The target was a cyclophilin TM1367-like domain-containing protein, or one domain of it, from a Candidatus Bathyarchaeota archaeon: MAVSKIPVKIIVEGLEESEGVLARILSPRTVDAIVRLLPLEGRAGVWQGGVYFAVPLKMGAEKPRETVKMGDLAYWPLGSAFCIFFEDMRPHTPVNLIGQITGSIEVFRRVRSGMRIRVERRID

The starting binder was a nanobody, numbered sequentially along its chain: EVQLQASGGGLVQAGGSLRLSCAASRSLSDFNFVGWYRQAPGKQRELVASILPFGVTNYPDSVKGRFAISRDNAENTVYLQMNSLKPEDTAVYYCNTFTLSSSSFWGQGTQVTVSS

Structure prediction before any mutation:
Amino acid sequence: MAVSKIPVKIIVEGLEESEGVLARILSPRTVDAIVRLLPLEGRAGVWQGGVYFAVPLKMGAEKPRETVKMGDLAYWPLGSAFCIFFEDMRPHTPVNLIGQITGSIEVFRRVRSGMRIRVERRID
Amino acid sequence: EVQLQASGGGLVQAGGSLRLSCAASRSLSDFNFVGWYRQAPGKQRELVASILPFGVTNYPDSVKGRFAISRDNAENTVYLQMNSLKPEDTAVYYCNTFTLSSSSFWGQGTQVTVSS
Repeated sequence: MAVSKIPVKIIVEGLEESEGVLARILSPRTVDAIVRLLPLEGRAGVWQGGVYFAVPLKMGAEKPRETVKMGDLAYWPLGSAFCIFFEDMRPHTPVNLIGQITGSIEVFRRVRSGMRIRVERRID
Repeated sequence: EVQLQASGGGLVQAGGSLRLSCAASRSLSDFNFVGWYRQAPGKQRELVASILPFGVTNYPDSVKGRFAISRDNAENTVYLQMNSLKPEDTAVYYCNTFTLSSSSFWGQGTQVTVSS
């Protein structure tokens, strides 16, 4: 039995932590696969409007979106990566939406390339 | 803007190897994605290898275990080592890079022909 929404903590090396929620309704197969792999960790890549890190998950498109909103969490199939968007944008390749930030979004504007990001299920 | 130049193609016997190179006119660390694609006559262009800034690589099942992508940051060059080549690997091979917030940049292709 899968929980419809899964709260997570998002921890960036040297910065204050933030929070989010993964939502199965957005991309059920992708969210289930990500939840089974939590905790996830990697080195940050950056672009204008977001950050990402590679994850050990190889999945194709699921309900792919060509636009995202500030605060969206997504899986990027082409890059096999967990993405955090802090601006509205049109990603160059489509993404599978998986959730939303519920804590500070502003912390992600300070992430630099190479910083460690960890996402783990929030218990309590 | 970046210019990409792919090279290293040629004619090779089935079971053989080739190493392709993609030289970039500026640092590839400025980009989120570097990939090798191929296109055979009458077919869609398909991704055969990709590499992210911190060395994470991905391959489709059709080439997994036979192809290896690597990066030389000092040379601004990405390589595709192709082993155990098969006639179905015959195609023009292209390299590509982009950031998620920008457009793609493509190199000129290099022909790989695998004979039986």

Every structure and binding outcome here was predicted by computation, and none came from an assay.

We begin with Ser101Asp and Ser104Arg in the binder's CDR3, which together made predicted binding far weaker. Ser101 had only grazed the target, while Ser104 had hydrogen-bonded to target His92. Long, charged arginine may have disrupted that bond, but the variant could not be placed reliably. The starting design remained the template, meaning the best design so far.

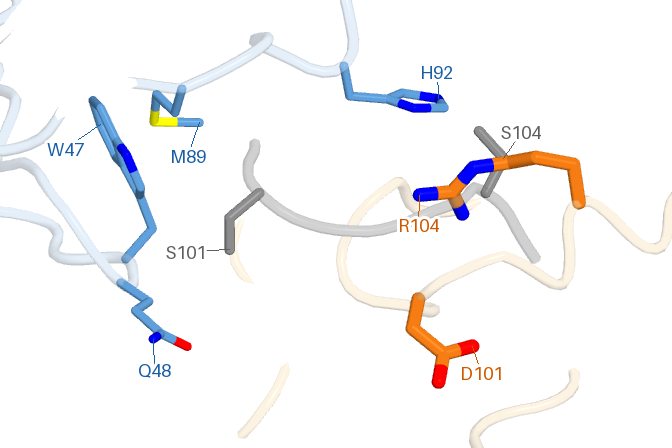
Ser101Asp and Ser104Arg laid onto the earlier pose by target Trp47, Gln48, Met89 and His92, with old side chains gray, new ones orange and target residues blue. The close-ups each come from a single predicted structure, whose polar contacts are dashed; some don't hold up in repeat predictions, and the text doesn't count them.

With Phe98Ile in place, the binder was predicted to fall far short of the template. This CDR3 phenylalanine had rested against target Trp76, Leu78 and His92. No dependable complex emerged, suggesting that a smaller, branched hydrophobe could not replace the flat ring.

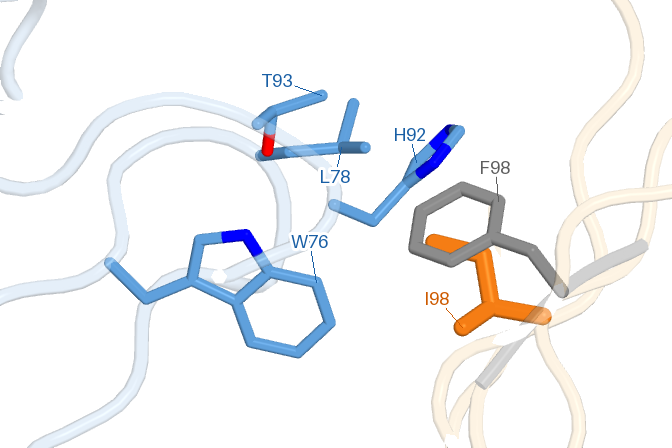
Phe98Ile with target Trp76, Leu78 and His92.

The third trial paired Phe98Leu with Leu100Met, and computed binding declined steeply, leaving the binder's position uncertain. Leu100 had nestled against target Trp47, Trp76, Phe85 and Pro91. Losing the ring at 98 could again have been enough, though methionine's share was unknown.

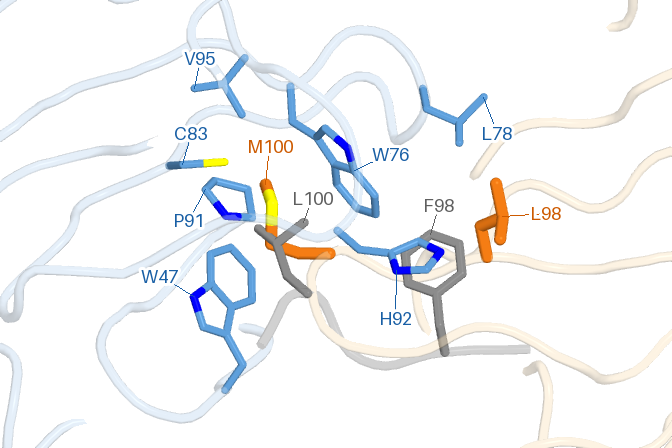
Phe98Leu and Leu100Met near target Trp47, Trp76, Leu78, Pro91 and His92.

Ser104Asn, on its own, badly hurt predicted binding and yielded no trustworthy structure. Asparagine can form hydrogen bonds too, so the link to target His92 probably depended on serine's short reach and small size.

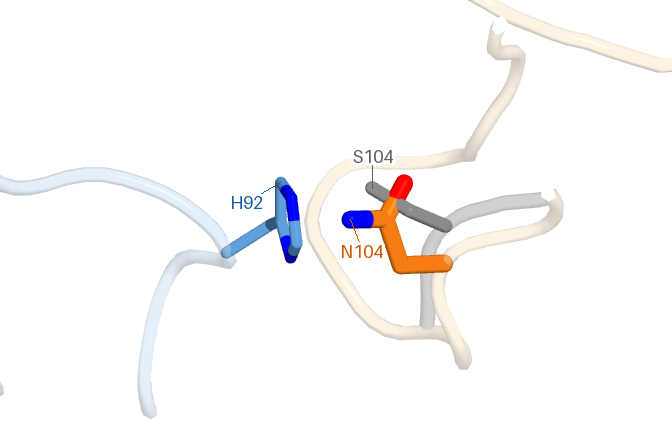
Ser104Asn beside target His92.

Introduced into the template, Ser50Asp in CDR2 and Ser103Asp in CDR3 produced a large loss in modelled binding, with no settled arrangement. The serines had only brushed target Leu78 and His92, respectively. Perhaps a carboxylate was costly to shield from water at either spot.

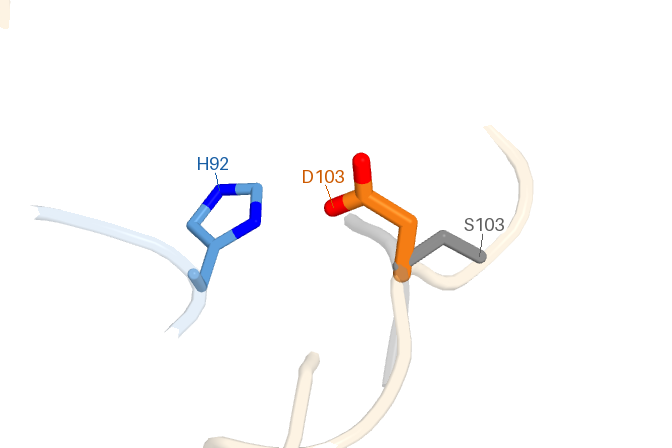
Ser103Asp beside target His92.

Next came Ser102His in CDR3: likely a much poorer binder, and one that could not be docked convincingly. Ser102 had bonded to target His92 through its backbone, which histidine also has. The bulky ring may therefore have crowded or reshaped the loop.

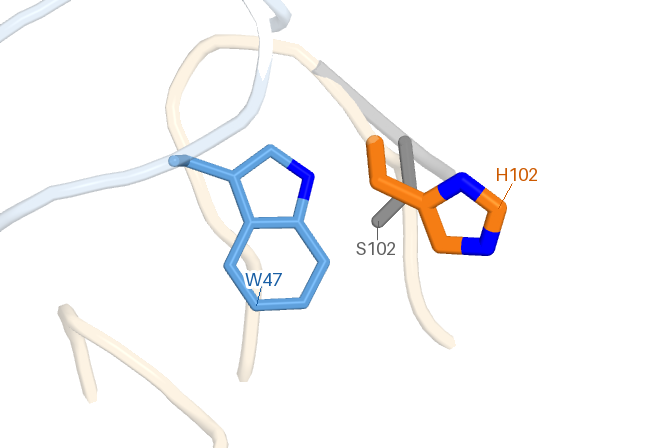
Ser102His with target Trp47.

Carrying Leu100Met and Ser101Tyr, the binder was predicted to bind about as before. Methionine kept leucine's backbone hydrogen bond with target His92 and most of its packing, but lost Phe85. Tyrosine leaned on target Trp47 and Gln48, and binder Phe54 picked up target Ser113. The added contacts brought no net benefit, so the template stayed.

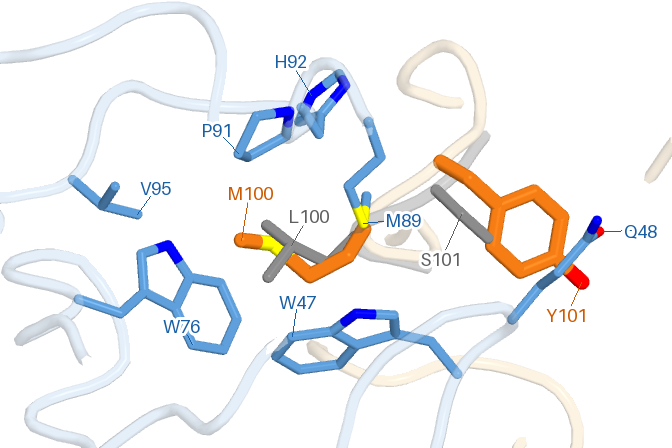
Leu100Met and Ser101Tyr near target Trp47, Gln48, Trp76, Pro91 and His92.

With Phe54Ile and Phe98Ile, the binder greatly underperformed the template in the prediction and found no reliable placement. Phe54, in CDR2, had lain against target Arg43 and Gly114. Because Phe98Ile alone had been so damaging, this trial said little about position 54.

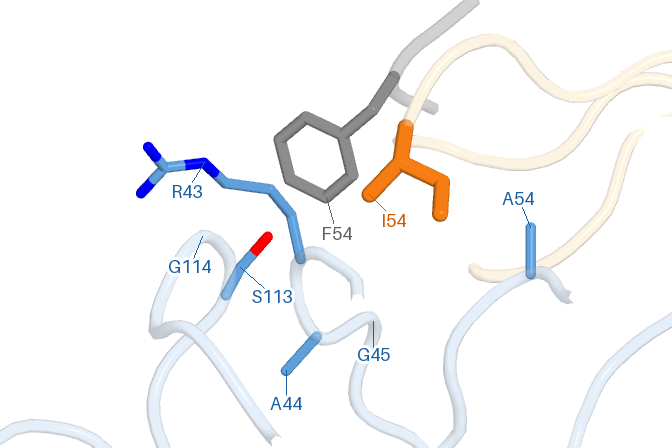
Phe54Ile near target Arg43, Ser113 and Gly114.

The ninth trial made one mutation, Ser101Gly, and computed binding improved. Glycine, like serine, scarcely met target Trp47 and Met89. Binder Phe54 gained contact with target Ser113, while binder Asn32 lost a hydrogen bond to target Tyr52 and binder Leu100 left target Pro91. These shifts did not clearly explain the gain, though glycine's flexibility may have let the loop settle. This became the template.

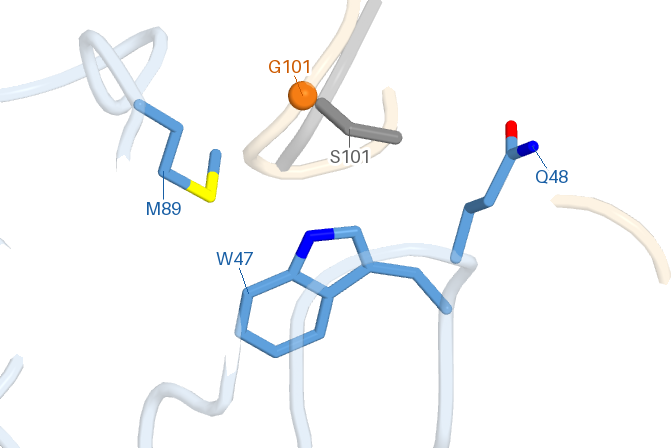
Ser101Gly near target Trp47, Gln48 and Met89.

Asn32Leu, in CDR1, severely hurt predicted binding and left the complex ill-defined. Asn32 had sat against target Trp47 and Tyr52, with its amide hydrogen-bonded to the backbone of target Val46. Leucine is similar in size but cannot make that bond, which likely left a backbone group without a partner.

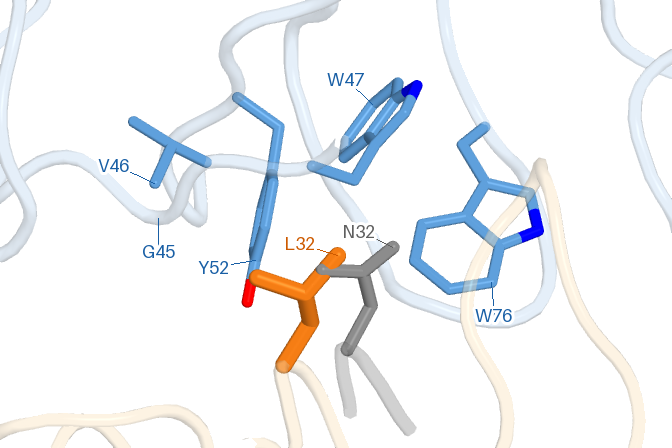
Asn32Leu near target Val46, Trp47 and Tyr52.

Introduced together, Tyr59Leu in CDR2 and Leu100Met produced a gain in modelled binding. Position 59 lost its backbone hydrogen bond to target Lys58, keeping only a faint contact. Methionine preserved the packing on target Trp47 and Trp76 and the backbone bond with His92. The contacts did not account for the improvement, and both mutations entered the template.

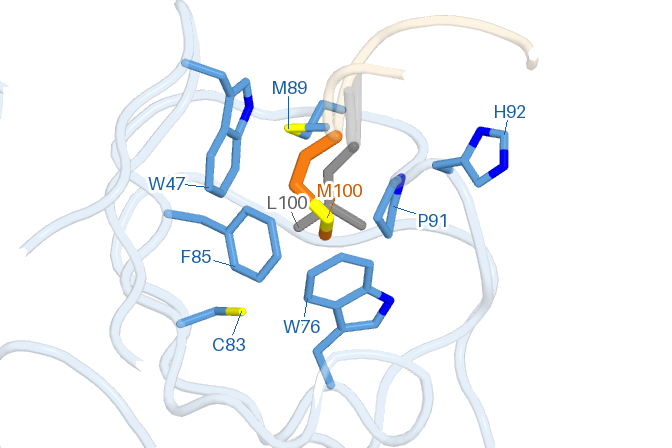
Leu100Met near target Trp47, Trp76 and His92.

Then came Asn32Asp with Ser103Glu: likely a far poorer binder, with no credible bound structure. Aspartate has asparagine's shape but cannot donate a hydrogen bond, which the backbone of target Val46 may have required. However, Ser103Glu also put an acid by target His92, so either mutation could have been responsible.

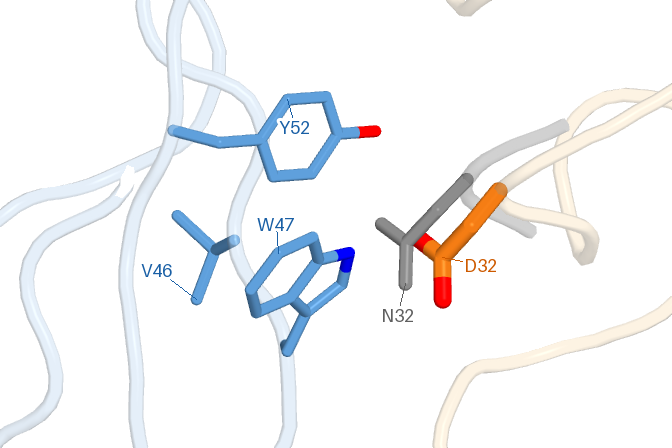
Asn32Asp near target Val46, Trp47 and Tyr52.

Bearing Phe54Val and, in CDR3, Thr99Ser, the binder was expected to bind much more weakly. Phenylalanine had covered target Arg43, Ser113 and Gly114, whereas valine only skimmed Arg43 and Ala44. Position 99 stayed marginal to target His92. Despite some new packing elsewhere, binder Asn32 and Ser104 lost hydrogen bonds to target Tyr52 and His92, respectively. The missing ring was a plausible cause, though it was not tested alone.

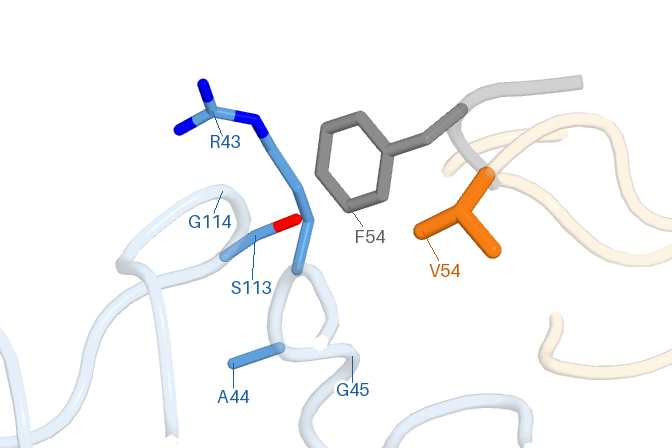
Phe54Val near target Arg43, Ala44, Ser113 and Gly114.

With Phe54Trp and Val56Gly in CDR2, the binder was predicted to outperform the template. Tryptophan kept phenylalanine's packing and added hydrogen bonds to target Ser113 and the backbone of Ala44. An indole offers both a broad face and an NH donor, which seemed to suit this strand-and-loop patch. Glycine gave up most of valine's contact with target Ala54, while binder Asn32 regained its bond to target Tyr52 and binder Leu52 settled against that ring. The pair shared the credit and was carried forward.

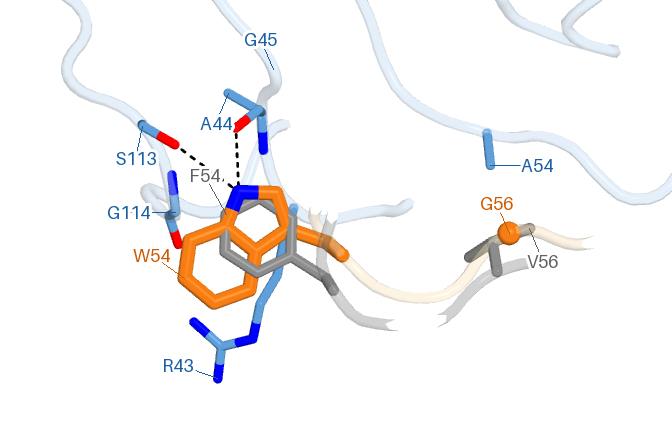
Phe54Trp and Val56Gly near target Arg43, Ala44, Ala54, Ser113 and Gly114.

The next trial combined Asn58Ser in CDR2 with Ser102Phe, and computed binding dropped sharply. The shorter serine lost asparagine's hydrogen bond to target Ser80. Binder positions 100, 102 and 104 all lost their hydrogen bonds to target His92. That fitted the idea that a ring at 102 disturbs the loop, although Asn58Ser may also have contributed.

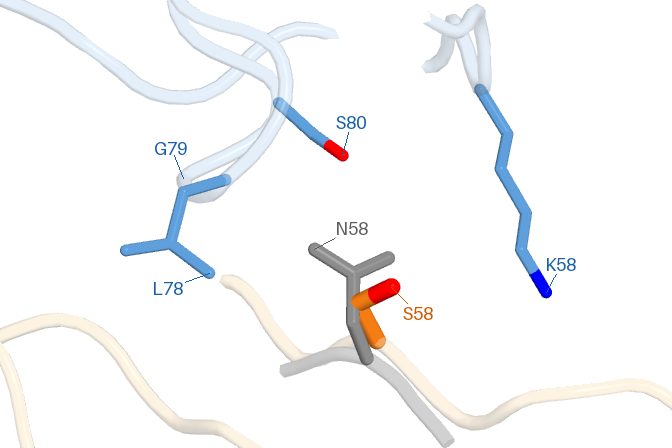
Asn58Ser near target Lys58 and Ser80.

Pro53Gln in CDR2, together with Gly101Ser, helped predicted binding. Proline had lain on target Tyr52, whereas the longer, polar glutamine hydrogen-bonded to target Ser113. The restored Ser101 remained peripheral. Binder Leu52 gained packing on target Trp76, and binder Asn32 again lost a bond to target Tyr52. Since glycine had earlier beaten serine at 101, glutamine was the likelier contributor, but it was never isolated. Both mutations were kept.

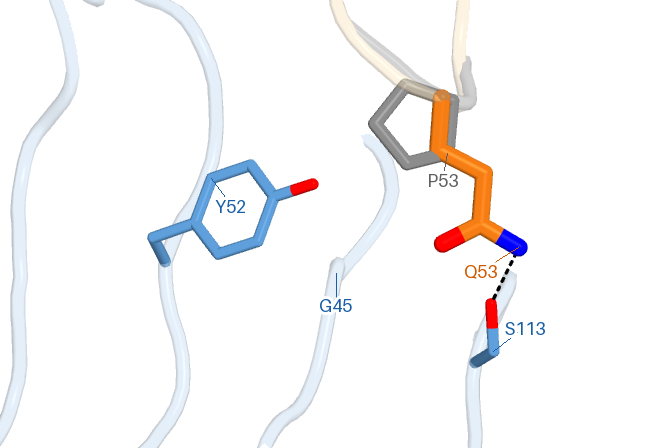
Pro53Gln near target Gly45, Tyr52 and Ser113.

That design was the best overall, with a confidently modelled interface and far better predicted binding than the start. It carried Pro53Gln, Phe54Trp, Val56Gly, Tyr59Leu and Leu100Met: EVQLQASGGGLVQAGGSLRLSCAASRSLSDFNFVGWYRQAPGKQRELVASILQWGGTNLPDSVKGRFAISRDNAENTVYLQMNSLKPEDTAVYYCNTFTMSSSSFWGQGTQVTVSS

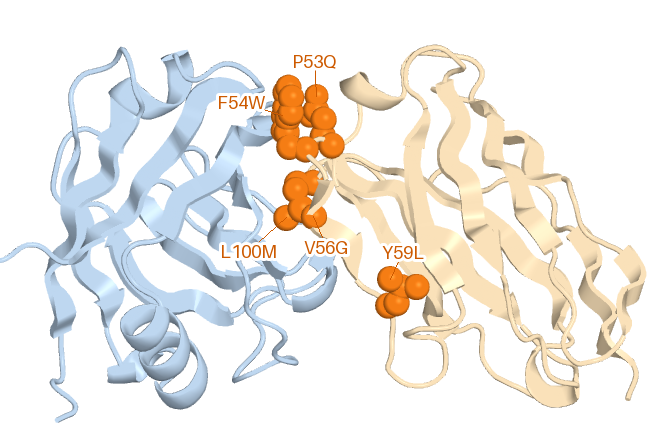
The final complex, with the target pale blue, the binder pale orange and side chains differing from the start as orange spheres.

So what did this target want? The predictions favored hydrophobic cover over its Trp47, Trp76 and Leu78, supplied by binder Phe33, Leu52, Phe98 and leucine or methionine at 100. Around target His92, they favored small serines at binder positions 102 and 104, in a loop anchored by the backbone bond from 100. Binder Asn32 supplied an amide for the target's Val46 backbone, and binder Asn58 one for target Ser80. Near target Arg43 and Ser113, the best designs had a large aromatic at 54, ultimately tryptophan, with polar glutamine beside it at 53. Binder position 101 was more forgiving.

The predictions argued against replacing the ring at 98, removing the amide at 32, or enlarging 102 or 104. Shrinking 54 or 58 and placing acids at 50, 101 or 103 also looked unfavorable, though those mutations were only tried in pairs.